# Mutations at a nanobody interface with a Sphingomonas ACT domain-containing protein

The nanobody covered a β-sheet face of its target, an ACT domain-containing protein from an unclassified Sphingomonas. This surface combined valines and small side chains with several positively charged arginines. All structures and binding outcomes described here came from computation rather than experiment.

Target sequence: MRAAHHPAPAPGLHRATTTLVGVTTSCPSGLMRVLDAVLVTGGVPTQIAVRRAAASFRFSVVVADSAASPDRLRNRIAQIVGVRVVAARA

Starting nanobody (VHH) sequence: QVQLQESGGGLVQAGGSLRLSCAAAGRNFIILDMGWFRQAPGKEREFVGTMDWVDGITYYADSVKGRFIISRDNAKNTVYLQMNSLKPEDTAVYYCAADVYDLGSYRFYDYWGQGTQVTVSS

Residues were numbered sequentially along each chain, not by an antibody scheme. In the starting model, binder Asp33 and Asp52 formed salt bridges with target Arg58, binder Asp99 and Asp110 with target Arg51, and binder Asp55 with target Arg84. Packing came from the binder's Ile30 and Leu32 in CDR1, Val54 in CDR2, and Tyr101, Leu103, Tyr106 and Phe108 in CDR3. Each mutant was made from, and compared with, the best design up to that point, called the working design.

(1) I30L+Y106Q lowered predicted affinity. Binder Leu30 kept the isoleucine's contact with target Val21 but not with Arg89. Binder Gln106 still met target Val62, exchanging the tyrosine's packing against Gln47 for a hydrogen bond to Thr19. Elsewhere, binder Leu32 lost its backbone hydrogen bond to target Arg58, and binder Leu103 left target Thr19. The new bond apparently did not offset these losses, and the starting sequence was kept.

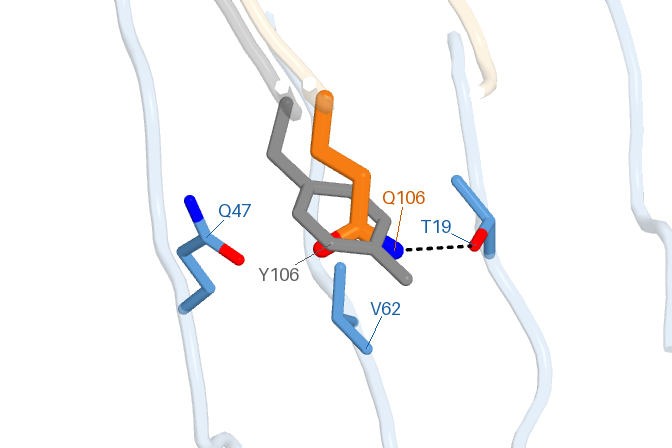
Y106Q is shown with the old side chain in gray, the new one in orange, and target Thr19, Gln47 and Val62 in blue. Only one of the repeated predictions is pictured each time, with dashes for its possible hydrogen bonds; a bond that most other predictions lack is treated as absent in the text.

(2) D33Q+Y106I underperformed in silico. It neutralized binder Asp33, a partner of target Arg58, and removed the aromatic ring that had rested against target Gln47 and Val62. The mutant could not be placed reliably on the target, so the contacts did not reveal which change mattered.

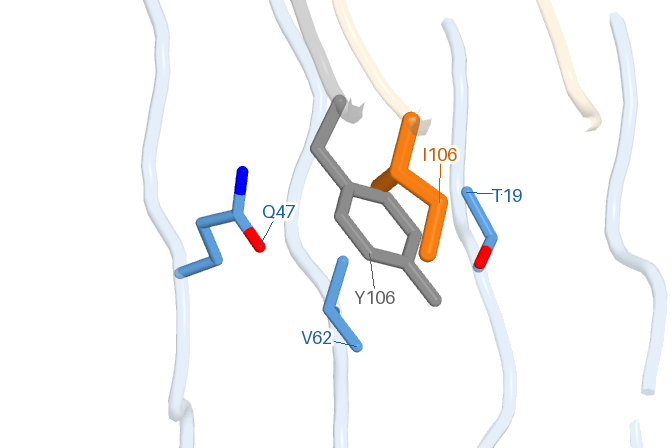
Y106I is shown with target Thr19, Gln47 and Val62.

(3) With F108Y+Y109F, predicted affinity fell sharply. Binder Phe108 had lain against target Ala49, Arg51, Arg58 and Phe59, whereas binder Tyr109 only grazed target Arg51. No dependable model of the mutant complex emerged. A hydroxyl added to the closely surrounded ring at 108 was the likelier cause, since it would need both room and a hydrogen-bond partner.

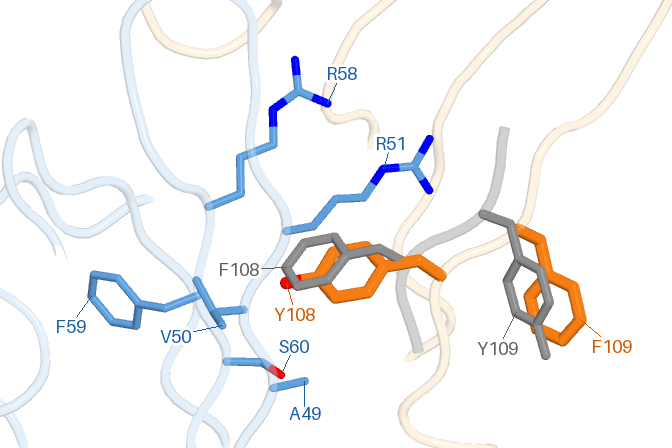
F108Y+Y109F is shown with target residues including Ala49, Arg51, Arg58 and Phe59.

(4) The predicted effect of L32V+D99F was strongly negative. Binder Leu32 had met target Arg58 through packing and a backbone hydrogen bond, and binder Asp99 had paired with target Arg51. Shortening one side chain and removing the other's charge may have loosened the hold on both arginines, although the mutant's binding mode was uncertain.

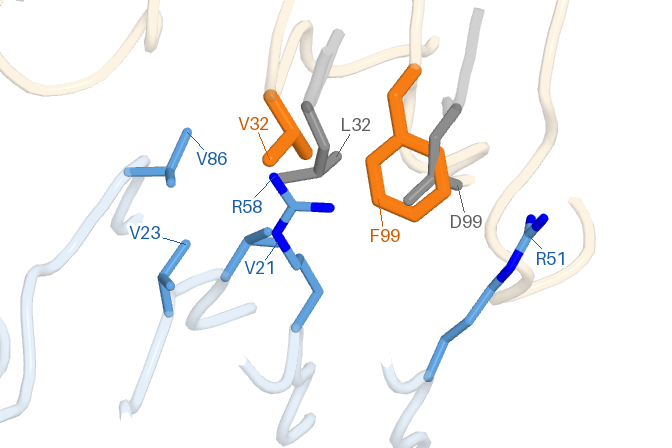
L32V+D99F is shown with target Val21, Val23, Arg51, Arg58 and Val86.

(5) D99E+F108E greatly decreased predicted affinity and gave no trustworthy pose. Binder position 99 kept the charge that had paired with target Arg51, while position 108 traded a broad ring for a carboxylate. Despite the neighboring arginines, an acid was probably a poor substitute for packing over target Ala49 and Phe59.

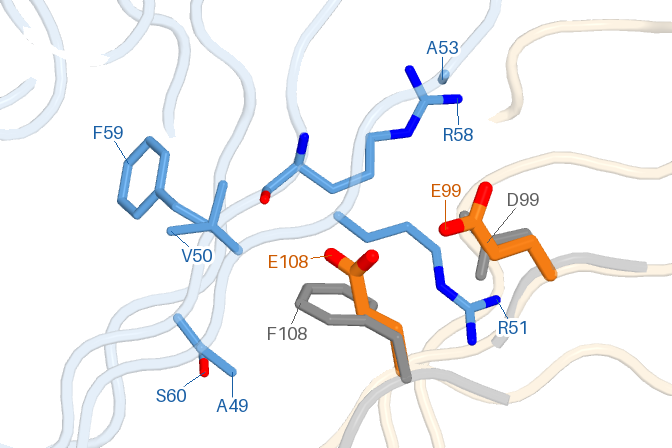
D99E+F108E, laid onto the earlier design's pose, is shown with target residues including Ala49, Arg51, Arg58 and Phe59.

(6) With I30V+D99E, predicted affinity rose. Binder Asp99 had bridged only to target Arg51, but Glu99, longer by a methylene, formed salt bridges and packed with both Arg51 and Arg58. Binder Val30 met target Val86 and Ala87 instead of Val21 and Arg89, and binder Leu32 lost its backbone hydrogen bond to target Arg58. The acid's longer reach was a plausible source of the gain, though neither mutation was tested alone. Both entered the working design.

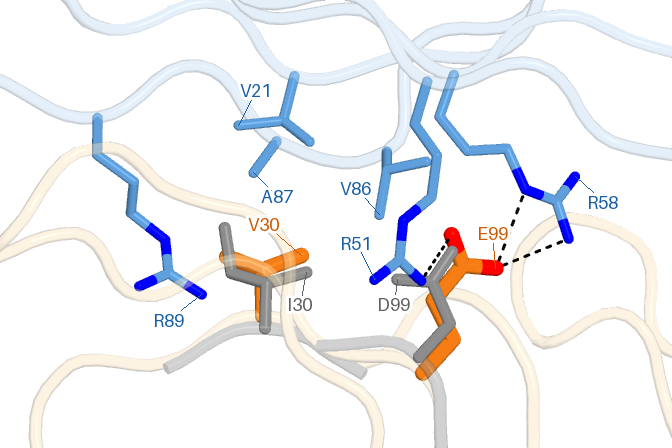
I30V+D99E is shown with target Val21, Arg51, Arg58, Val86, Ala87 and Arg89.

(7) D33A+Y109A outperformed the working design in silico, and both mutations were carried forward. Binder Ala33 gave up the aspartate's salt bridge and only brushed target Arg58, while binder position 109 remained in marginal contact with target Arg51. These contacts did not explain the gain. With binder Asp52 and Glu99 already engaging target Arg58, another acid there may have been redundant.

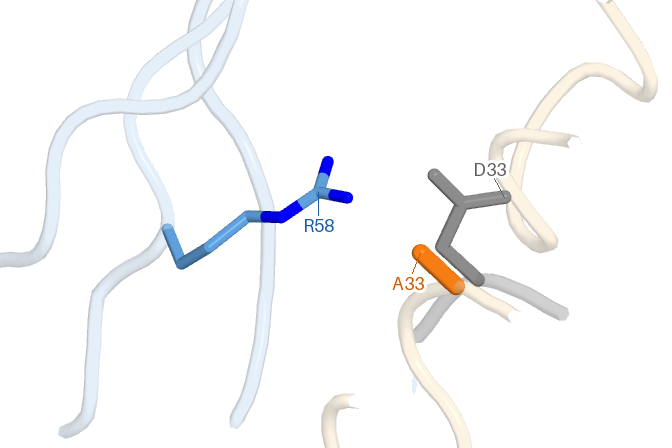
D33A is shown with target Arg58.

(8) V30I+E99L caused a large fall in predicted affinity. Binder Leu99 still leaned against target Arg51 but could not form the glutamate's salt bridges to Arg51 and Arg58. Binder Ile30 retained target Ala87 and exchanged Val86 for Val21. Because packing persisted at both positions, the missing charge seemed the more likely cause.

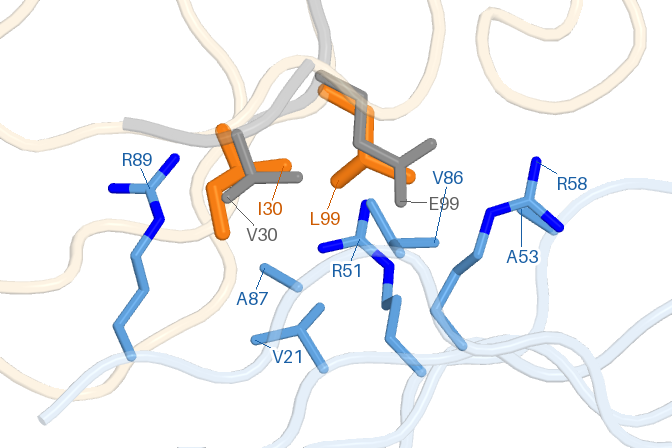
V30I+E99L is shown with target residues including Val21, Arg51, Arg58, Val86 and Ala87.

(9) A33E+E99W underperformed by a wide margin in silico, and the binder shifted on the target. Binder Glu33 packed and hydrogen-bonded along the target segment from Ala53 to Ser56, while binder Trp99 lay against target Ala53, Ala54 and Arg58 without the former salt bridges. Binder Asp52 also lost its bridge to target Arg58, binder Tyr101 its hydrogen bond to target Ser60, and binder Leu103 its contact with target Thr19. The new contacts appeared to be worth less than those they displaced.

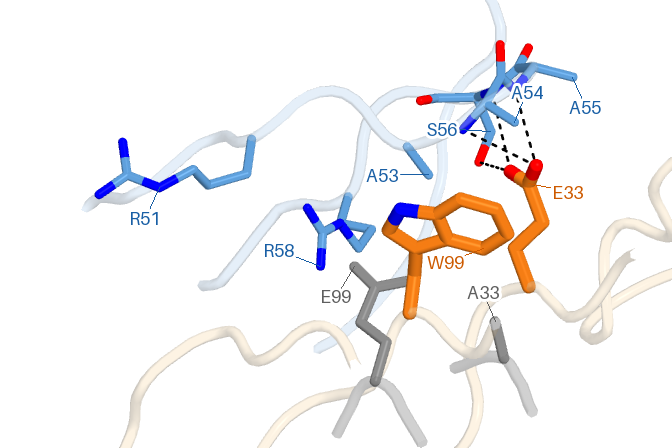
A33E+E99W is shown with target Arg51, Ala53, Ala54, Ala55, Ser56 and Arg58.

(10) Y59N+Y106V left predicted affinity essentially unchanged and was not adopted. Binder position 59 lost a faint contact with target Ala55. Binder Val106 made a backbone hydrogen bond to target Gln47 in place of the tyrosine's packing against Gln47 and Val62. This suggested that the ring at 106 was dispensable, at least in this combination.

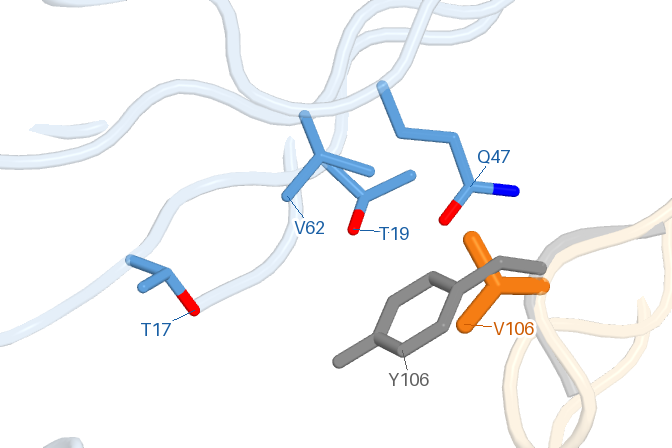
Y106V is shown with target Thr17, Thr19, Gln47 and Val62.

(11) For A33V+F108Y, the predicted effect was strongly negative, and the complex could not be modelled with confidence. Binder Ala33 had scarcely reached target Arg58, whereas binder Phe108 had sat among target Ala49, Val50, Arg51, Arg58 and Phe59. The result echoed mutant 3 and again suggested a poor fit for tyrosine, although the bulkier residue at 33 could have contributed.

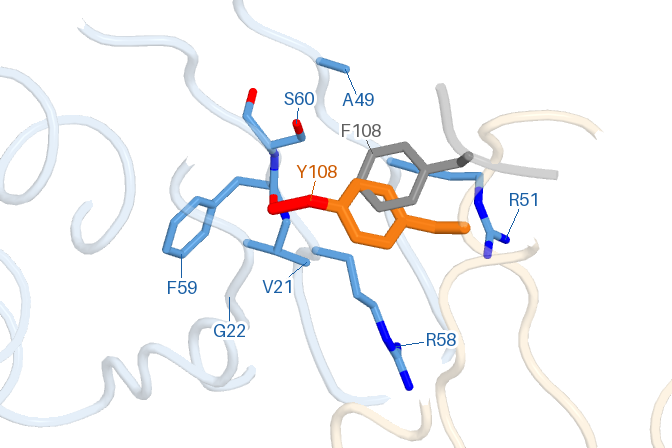
F108Y is shown with target residues including Ala49, Arg51, Arg58, Phe59 and Ser60.

(12) V30T+D110E decreased predicted affinity steeply, leaving the pose unresolved. Threonine introduced a hydroxyl where binder Val30 had touched the nonpolar target residues Val86 and Ala87. Glutamate lengthened binder Asp110, which had paired with target Arg51. Either unwanted polarity or altered salt-bridge geometry could have been responsible.

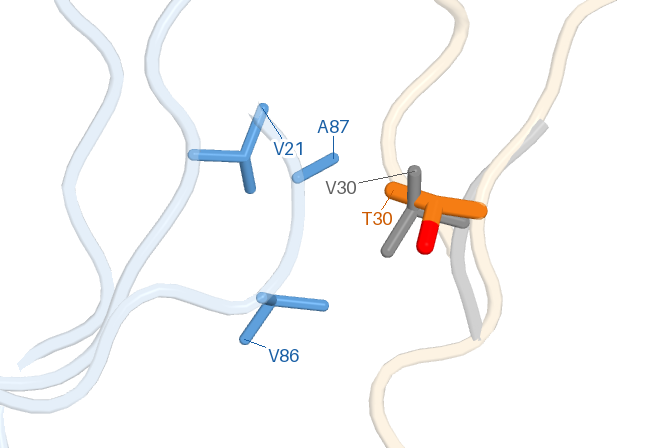
V30T is shown with target Val21, Val86 and Ala87.

(13) With I31Y+E99N, predicted affinity fell far below that of the working design. Binder Ile31 had made only glancing contact with target Val86, while binder Glu99 had bridged target Arg51 and Arg58. A shorter, neutral asparagine could not supply those salt bridges, but without a reliable model a penalty from the large tyrosine could not be excluded.

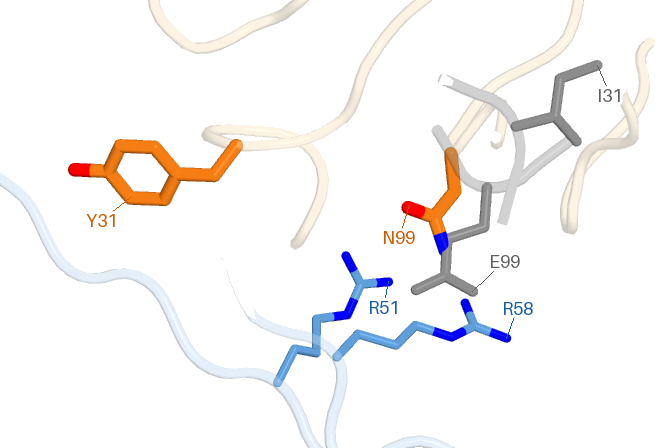
I31Y+E99N is shown with target Arg51 and Arg58.

(14) D52E+F108L underperformed severely in silico. Binder Glu52 preserved the salt bridge to target Arg58, but binder Leu108 reached only target Arg51 and Arg58, losing Ala49, Val50 and Phe59. Binder Val30 and Leu32 gained contact with target Val21, and binder Val54 left target Val23. The reduced coverage at 108 suggested that a hydrophobic side chain there also needed the breadth of a ring.

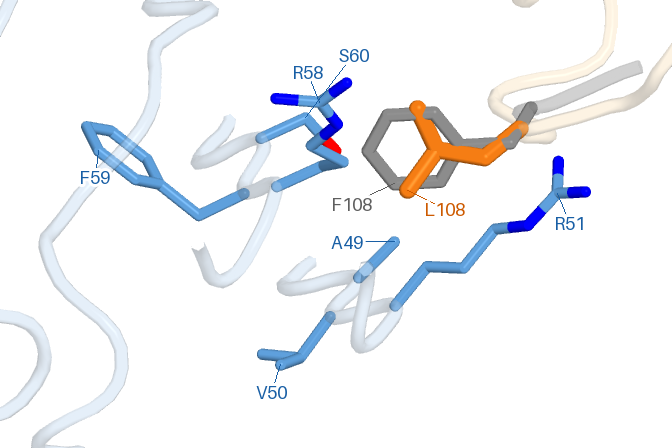
F108L is shown with target Ala49, Val50, Arg51, Arg58, Phe59 and Ser60.

(15) The predicted effect of I57T+L103F was positive, and both mutations joined the working design. Binder Phe103 kept the leucine's contacts with target Thr19 and Arg89 and added Val21, while binder Phe108 gained target Ser60. Binder position 57 made no persistent contact before or after. Fuller coverage of the sheet by the new ring was thus the simplest reading, although an indirect contribution from the threonine remained possible.

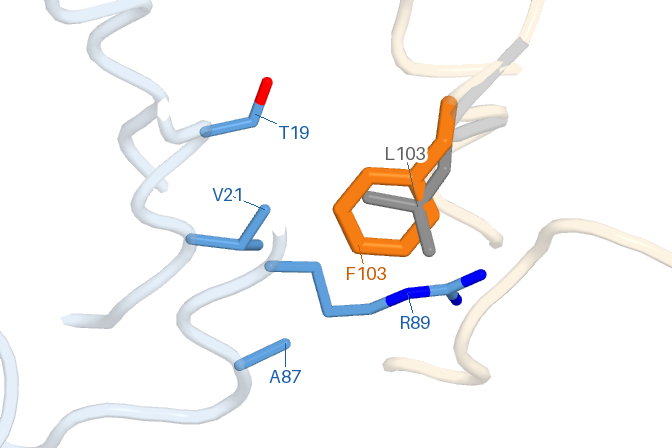
L103F is shown with target Thr19, Val21, Ala87 and Arg89.

(16) Y101L+D110G sharply reduced predicted affinity, and no credible binding mode was found. Binder Tyr101 had covered target Thr19, Val21 and Ser60, and binder Asp110 had paired with target Arg51. The mutant lacked both that ring and that charge, and glycine may also have made CDR3 more flexible. These possible costs could not be separated.

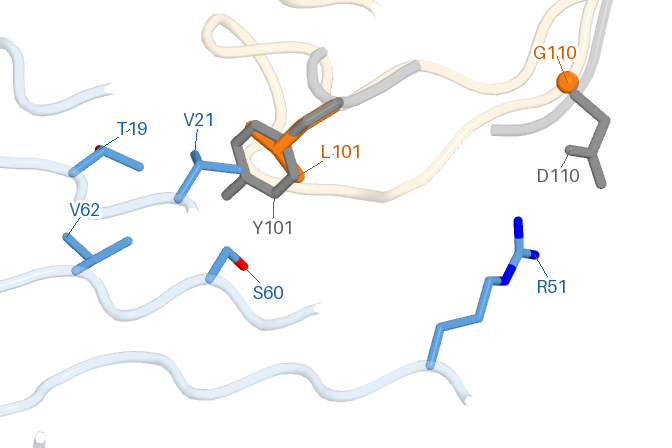
Y101L+D110G is shown with target Thr19, Val21, Arg51, Ser60 and Val62.

(17) E99F+D110A produced a large decrease in predicted affinity. It removed both binder acids that had paired with target Arg51, including the glutamate that also reached target Arg58. The mutant's placement was uncertain, but leaving Arg51 without its charge partners was a reasonable explanation.

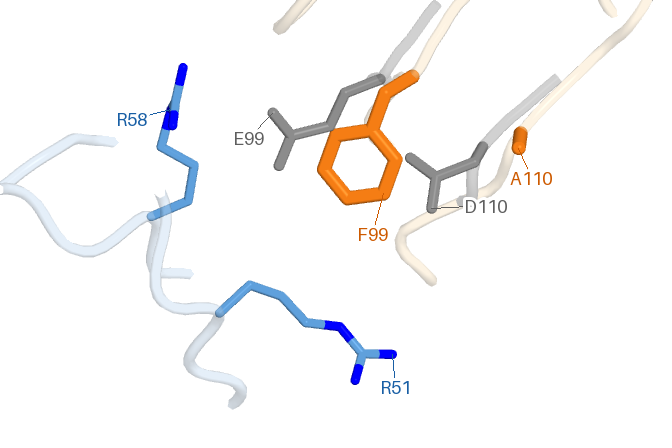
E99F+D110A is shown with target Arg51 and Arg58.

(18) With F29M+L32T, predicted affinity fell steeply. Binder Thr32 retained the backbone hydrogen bond to target Arg58, which the working design had regained, but lost the leucine's packing against Arg58 and Val86. Binder Met29 gave up only a slight contact with target Arg89. Binder Val54 lost a backbone hydrogen bond to target Arg84, and binder Phe108 exchanged target Ser60 for Val21. Lost packing at 32 probably mattered, and replacing Phe29 may also have altered the shape of CDR1.

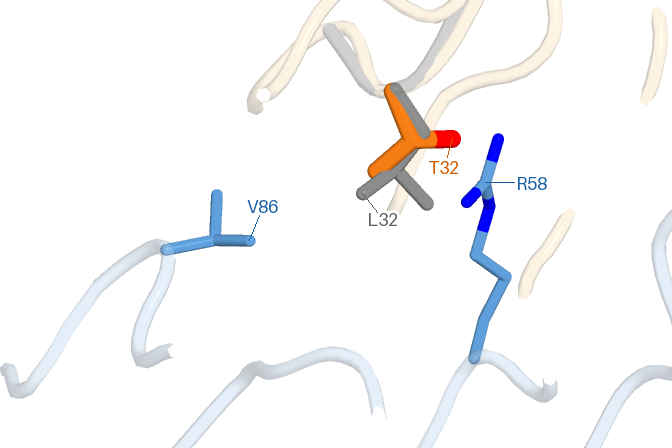
L32T is shown with target Arg58 and Val86.

(19) V30I+E99F underperformed in silico. Binder Phe99 lay against target Arg51 and Arg58 without salt bridges, binder Ile30 met target Val21 instead of Val86, and binder Leu32 lost its backbone hydrogen bond to target Arg58. Aromatic rings can interact favorably with arginine, which may have softened the loss of charge here. Any such compensation depended on context, since mutants 4 and 17 also carried Phe99 and showed large decreases.

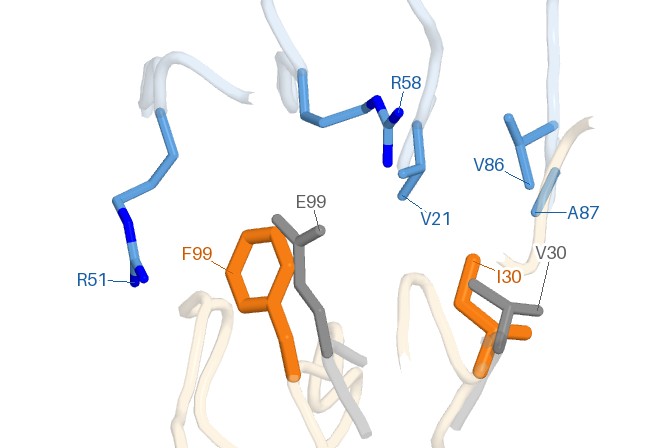
V30I+E99F is shown with target Val21, Arg51, Arg58, Val86 and Ala87.

The best design overall was mutant 15, which carried I30V+D33A+I57T+D99E+L103F+Y109A relative to the start. Its predicted affinity was far higher than that of the starting nanobody, and its interface was modelled with confidence.

Final sequence: QVQLQESGGGLVQAGGSLRLSCAAAGRNFVILAMGWFRQAPGKEREFVGTMDWVDGTTYYADSVKGRFIISRDNAKNTVYLQMNSLKPEDTAVYYCAAEVYDFGSYRFADYWGQGTQVTVSS

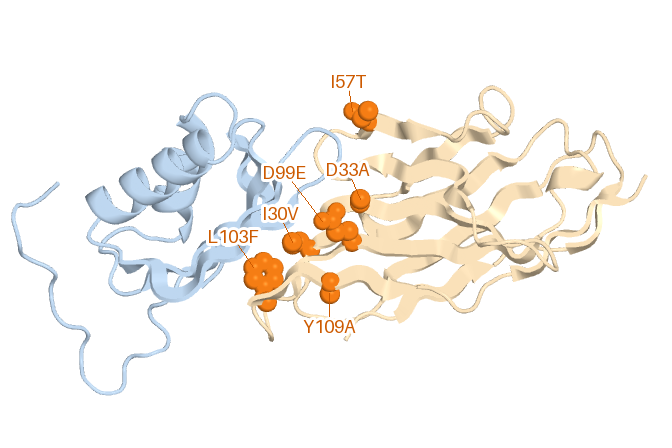
The final complex is shown with the target in pale blue, the binder in pale orange, and side chains that differ from the start as orange spheres.

Taken together, the predictions favored acids placed against target Arg51 and Arg58, with aromatic rings covering the adjoining sheet. Because mutations came in pairs, preferences at single positions remained inferences. The favored binder had Glu99 spanning both arginines, Asp110 paired with target Arg51, and Asp52 paired with target Arg58. Acid placement seemed to matter more than total charge, as alanine served well at binder position 33.

For packing, the predictions favored binder Phe108 over target Ala49, Phe59 and the two arginines, and binder Tyr101 and Phe103 over target Thr19 and Val21. Aliphatic side chains at binder Val30, Leu32 and Val54 covered the patch around target Val86, while binder positions 57, 59, 106 and 109 each accepted a smaller or more polar residue. The clearest changes to avoid were a neutral residue at binder position 99 and tyrosine, leucine or glutamate at 108. Every mutant that replaced binder Asp110 or shortened binder Leu32 also lost much predicted affinity, as did the one that gained contacts around target Ala55 at the expense of the salt bridges.